# Editing a nanobody against a DUF596 protein

The target is a DUF596 domain-containing protein from Enterobacterales, possibly a single domain of it: MLTNEEYKEITGAAELQALDSLWAYSIPDNRSPENFSFSERKEVFFYLLEKLLQEGRIRLAKNGVFLEGKLKEQVEMLRSRFPKNEIEMNDGAWFFYDRCPGGAVWFLPGRPPEWT

The starting binder is a 121-residue nanobody: EVQLVESGGGLVQPGGSLRLSCAASGSIFDDINMAWYRQAPGKGRELVAGIYVFDDTEYADSVKGRFTISRDNAKNTLYLQMNSLRPEDTAVYYCAFTKGYSLELEDMDYWGQGTLVTVSS

On the target, the site comprises a helical stretch from Glu50 to Glu55, the helical residues Leu71, Lys72 and Val75, and the loop residues Gly56 and Lys70. The binder reaches it with all three CDR loops. Numbering is sequential along each chain and follows no antibody scheme. All structures and binding effects described here are computed predictions, not measurements.

## D30V

D30V, in CDR1, makes the modelled interaction much weaker than in the starting design. The binder's Asp30 lies against the target's Lys70, and with valine there the complex cannot be placed reliably. A carboxylate probably suits this positively charged neighbor better than a branched hydrocarbon does.

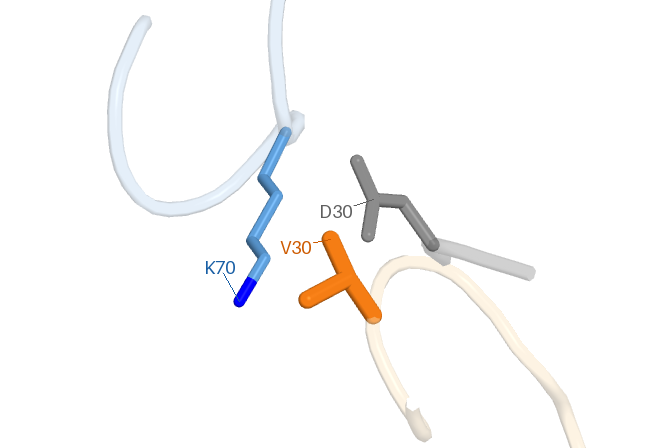
D30V near the target's Lys70, with the old side chain in gray, the new one in orange and target residues in blue. The close-ups each come from a single predicted structure, whose polar contacts are dashed; only those that persist from model to model count as bonds in the text.

## F54L

The CDR2 mutant F54L ranks far worse. The binder's Phe54 nestles among the target's Glu50, Leu53, Gln54, Leu71, Lys72 and Val75, while its backbone hydrogen-bonds to Gln54. Leucine gives no dependable binding geometry. It is still hydrophobic, but may lack the size and flat face to fill this patch.

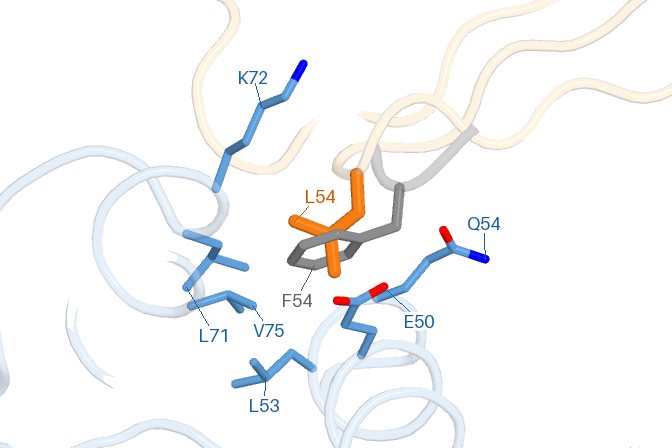
F54L among the target's Glu50, Leu53, Gln54, Leu71, Lys72 and Val75.

## D31V

With D31V in CDR1, predicted binding weakens sharply. The binder's Asp31 rests against the target's Lys70 and Leu71 and hydrogen-bonds to the Leu71 backbone. A valine side chain cannot accept a hydrogen bond, which may be why this mutant's docking is uncertain.

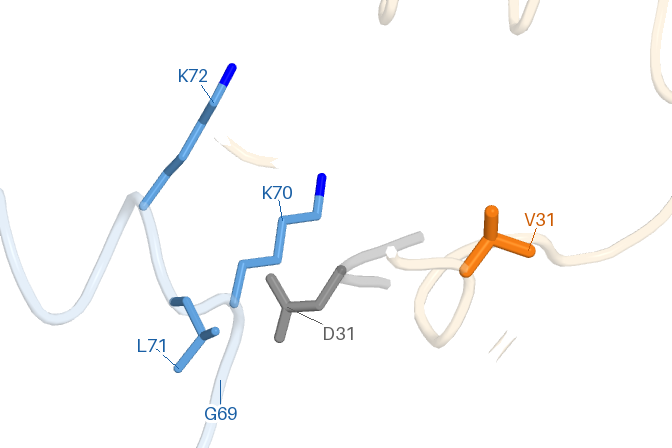
D31V beside target residues Gly69, Lys70, Leu71 and Lys72.

## Y101L

Y101L, in CDR3, ranks worse than the starting design. The binder's Tyr101 leans on the target's Glu55 and Gly56, whereas the leucine mutant has no trustworthy placement. A purely nonpolar side chain is perhaps a poor match for this polar end of the helix.

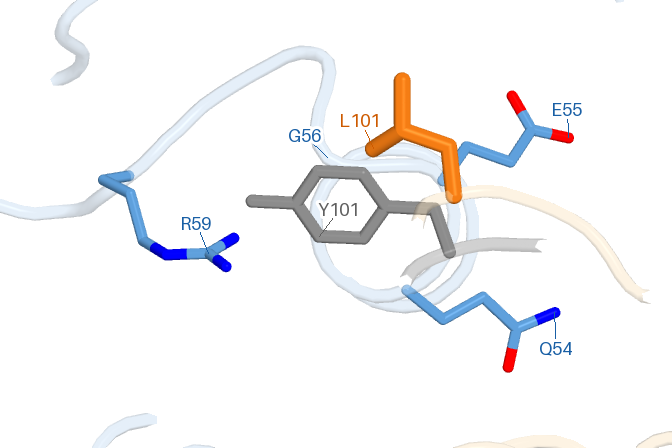
Y101L with the target's Gln54, Glu55, Gly56 and Arg59.

## G100P

The modelled interaction gets much stronger with G100P in CDR3. The binder's Gly100 has no consistent target contact, but proline sits against the target's Gln54 and Leu71, and the binder's Asn33 gains a hydrogen bond to the Gln54 backbone. Meanwhile, the binder's Asp56 loses its snug fit against Gln54, and Tyr101 eases away from the target's Glu55 and Gly56.

Proline probably both adds nonpolar surface and stiffens a flexible loop. G100P is carried forward in the best design so far.

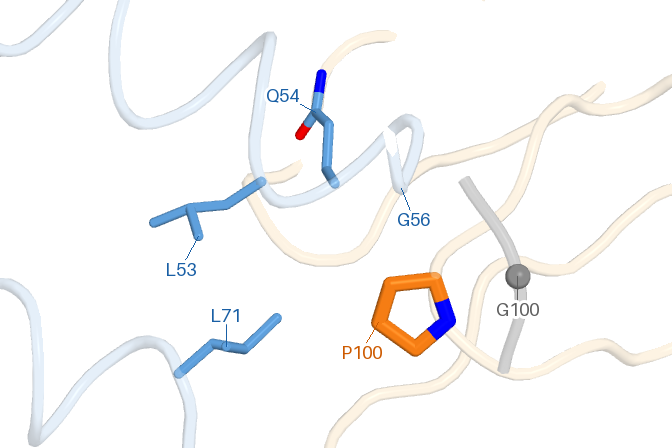
G100P near the target's Leu53, Gln54, Gly56 and Leu71.

## S102E

Adding S102E in CDR3 gives a mutant that ranks worse. The binder's Ser102 only grazes the target's Glu55, and glutamate finds no lasting partner. The binder's Val53 and Leu103 gain contact with the target's Gln54 and Phe66, respectively, but Pro100 comes away from the target's Leu71. That loss may outweigh the gains.

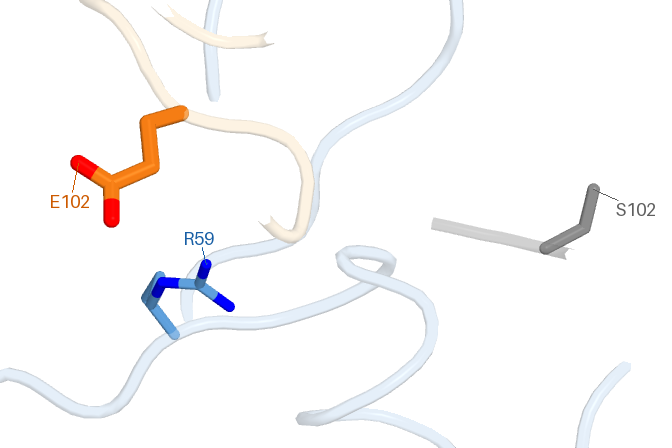
S102E with the target's Arg59.

## D56E

D56E, in CDR2, ranks far below the best design so far. The binder's Asp56 forms a salt bridge with the target's Lys51 and a hydrogen bond with Gln54, and glutamate keeps both. The contacts therefore do not explain the drop, though the longer, more flexible side chain might be costlier to hold in place.

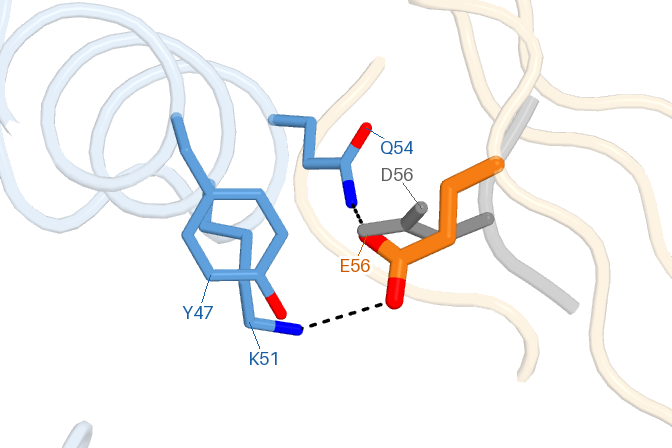
D56E alongside the target's Tyr47, Lys51 and Gln54.

## N33Y

The CDR1 edit N33Y greatly weakens the modelled interaction. The binder's Asn33 hydrogen-bonds to the backbone of the target's Gln54, and with tyrosine no convincing complex emerges. The bulky ring probably cannot fit where the short amide reaches the main chain.

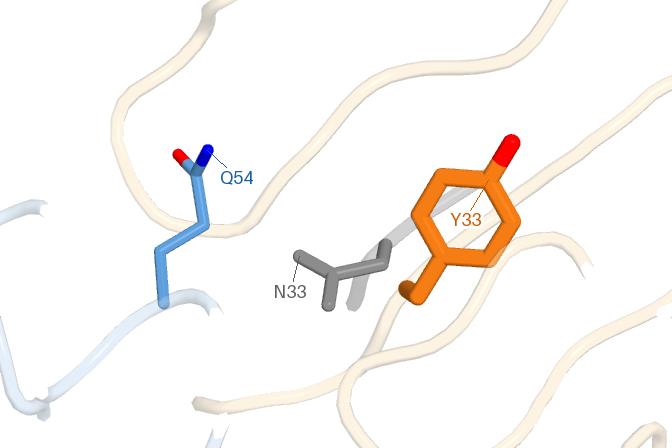
N33Y next to the target's Gln54.

## P100M

P100M ranks far worse. Methionine replaces the binder proline that contacts the target's Gln54 and Leu71, and the docking becomes unreliable. Since both glycine and methionine trail proline here, its compact shape and backbone restraint seem to matter more than hydrophobicity alone.

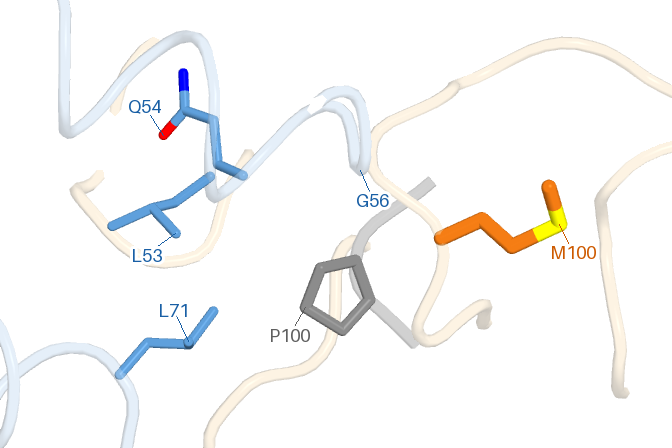
P100M near the target's Leu53, Gln54, Gly56 and Leu71.

## F54N

Predicted binding falls steeply with F54N. Asparagine puts a small polar group where the binder's phenyl ring meets the target's Leu53, Leu71 and Val75, and the mutant has no well-defined position on the target. Together with F54L, this suggests that the patch needs a large aromatic surface.

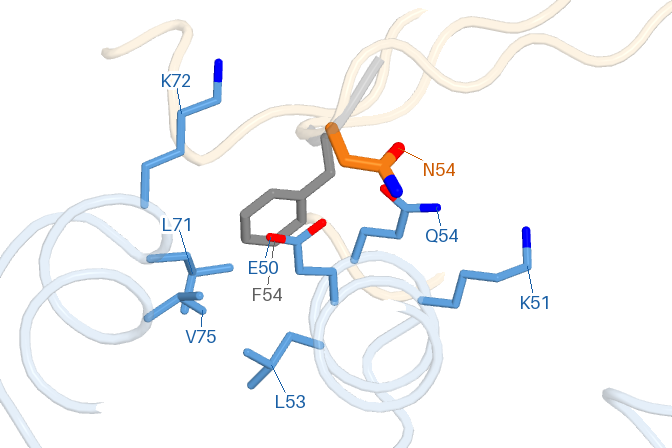
F54N among the target's Glu50, Lys51, Leu53, Gln54, Leu71, Lys72 and Val75.

## Y52A

Trimming the CDR2 side chain with Y52A leaves the modelled interaction weaker. Alanine still touches the target's Gln54, as the binder's Tyr52 does. The binder's Val53 and Tyr101 gain contact with the target's Gln54 and Phe107, respectively, but Pro100 loses the target's Leu71. The ring may help hold the binder at an angle that keeps the proline seated.

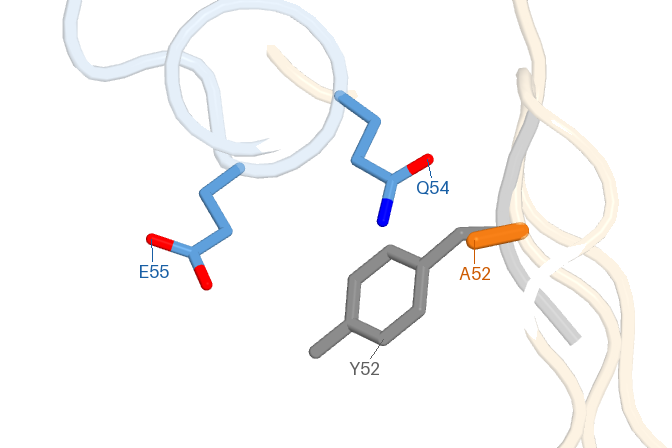
Y52A beside the target's Gln54 and Glu55.

## V53P

The mutant carrying V53P in CDR2 ranks much worse. The binder's Val53 merely brushes the target's Gln54 and Lys72, yet proline leaves the binding geometry unresolved. Such light contacts hardly account for that. More likely, proline distorts the backbone that presents the binder's neighboring Phe54.

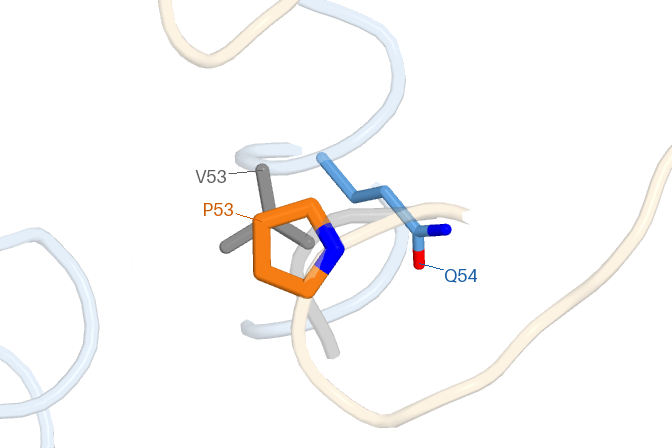
V53P near the target's Gln54.

## D30T

D30T makes predicted binding far weaker. In the best design so far, the binder's Asp30 both touches the target's Lys70 and forms a salt bridge with it, while the threonine mutant cannot be positioned with confidence. Threonine is polar but, like valine, uncharged and branched near the backbone, so either feature could be at fault.

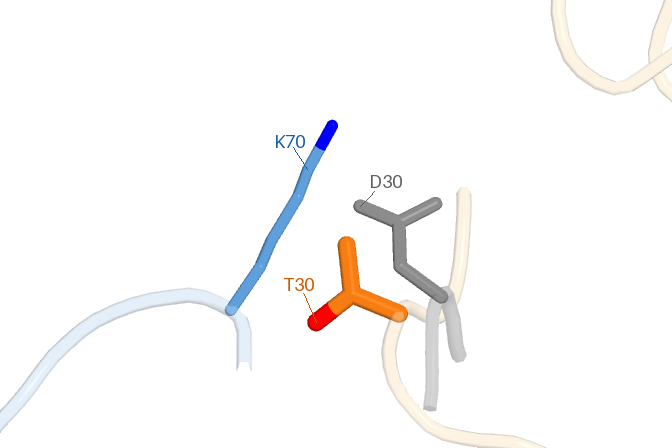
D30T next to the target's Lys70.

## Y101S

Y101S strengthens the modelled interaction. With Pro100 in place, the binder's Tyr101 only skims the target's Gln54, Glu55 and Gly56, whereas Ser101 forms a backbone-to-backbone hydrogen bond with Gln54. A small polar side chain plausibly lets the main chain approach more closely. The earlier leucine is neither small nor polar, though it was tried without Pro100.

The best design so far now carries G100P and Y101S.

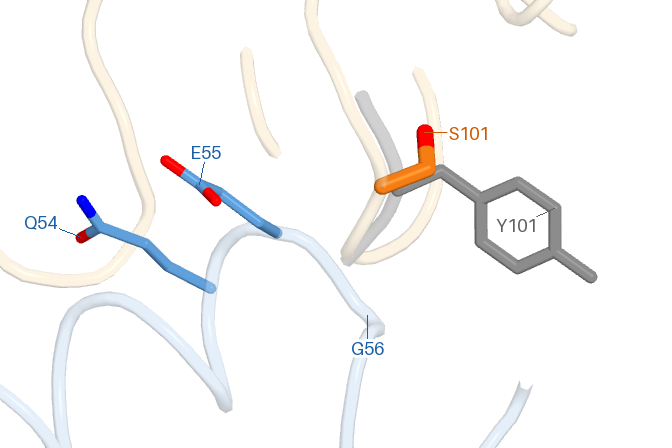
Y101S with the target's Gln54, Glu55 and Gly56.

## I32N

I32N, in CDR1, ranks worse than that design. Neither isoleucine nor asparagine makes sustained contact with the target, so the interface offers no direct explanation. The binder's Ile32 may support the loop from within, positioning Asp31 and Asn33 on either side.

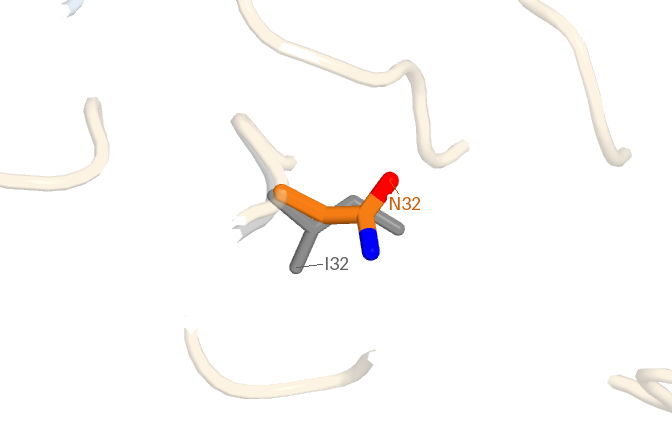
I32N, with no target residue close enough to be drawn.

## S102P

With S102P, the modelled interaction gets weaker. The binder's Ser102 has a faint contact with the target's Glu55, and proline has an equally faint one with Gly56. However, the binder's Pro100 loses the target's Leu71, and Ser101 loses its backbone hydrogen bond to Gln54. Like glutamate at this position, proline seems to unsettle the adjacent CDR3 residues.

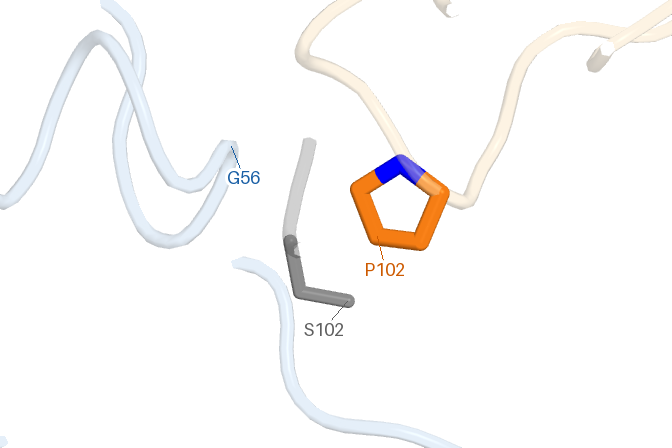
S102P near the target's Gly56.

## D107N

The CDR3 edit D107N ranks far worse. The binder's Asp107 has no persistent target contact, yet replacing its carboxylate with an amide leaves no reliable model of the complex. Interface contacts cannot explain this, although the charge might help organize the loop itself.

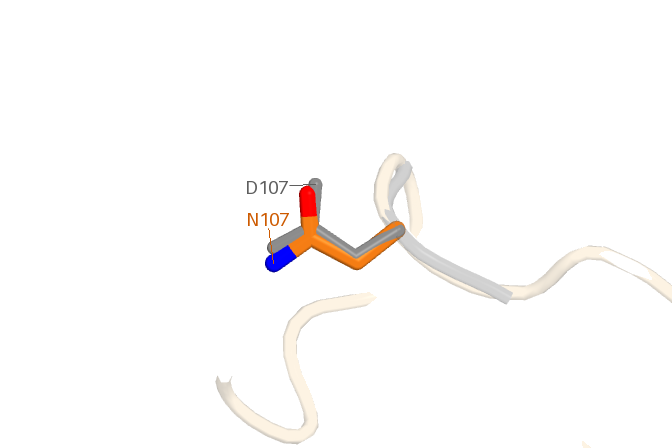
D107N, with no target residue near enough to appear.

## The resulting design

The best design overall combines G100P and Y101S, ranks far better than the start and has a confidently predicted interface: EVQLVESGGGLVQPGGSLRLSCAASGSIFDDINMAWYRQAPGKGRELVAGIYVFDDTEYADSVKGRFTISRDNAKNTLYLQMNSLRPEDTAVYYCAFTKPSSLELEDMDYWGQGTLVTVSS

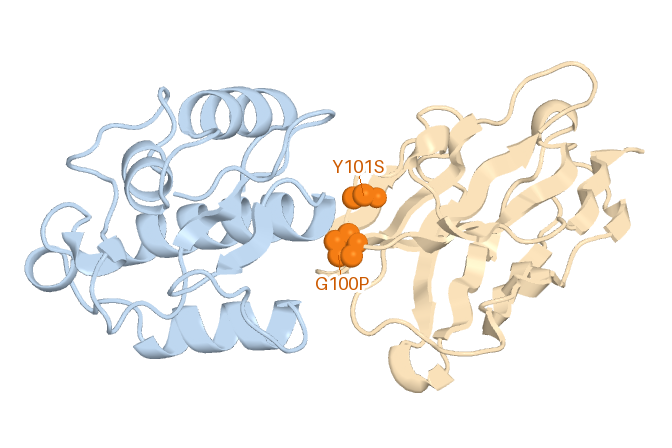
The whole final complex, with the target in pale blue, the binder in pale orange and the side chains that differ from the start as orange spheres.

## What this target wants from a binder

The predictions favor a binder built around the target's Gln54 and Leu71. At the center, they favor a large aromatic residue at binder position 54, covering the patch that includes the target's Leu53, Leu71 and Val75. The binder's Tyr52 and Val53 flank it, touching Gln54 and Leu71, respectively.

Around that center, short acidic side chains meet the target's lysines. The binder's Asp30 and Asp31 lie against Lys70, Asp55 pairs with Lys72, and Asp56 pairs with Lys51, although Asp55 was never varied. The target's backbone matters too: the binder's Asp31 hydrogen-bonds to it at Leu71, and Asn33 and Ser101 do so at Gln54. In CDR3, the favored arrangement is a rigid proline at 100, a small polar residue at 101 and serine retained at 102.

The models argue against shrinking the binder's aromatic residues at 52 and 54, neutralizing the aspartates at 30 and 31, lengthening Asp56, adding bulk at 33 or 100, and placing proline at 53 or 102. They also favor keeping the binder's Ile32 and Asp107, which appear to matter without steadily touching the target.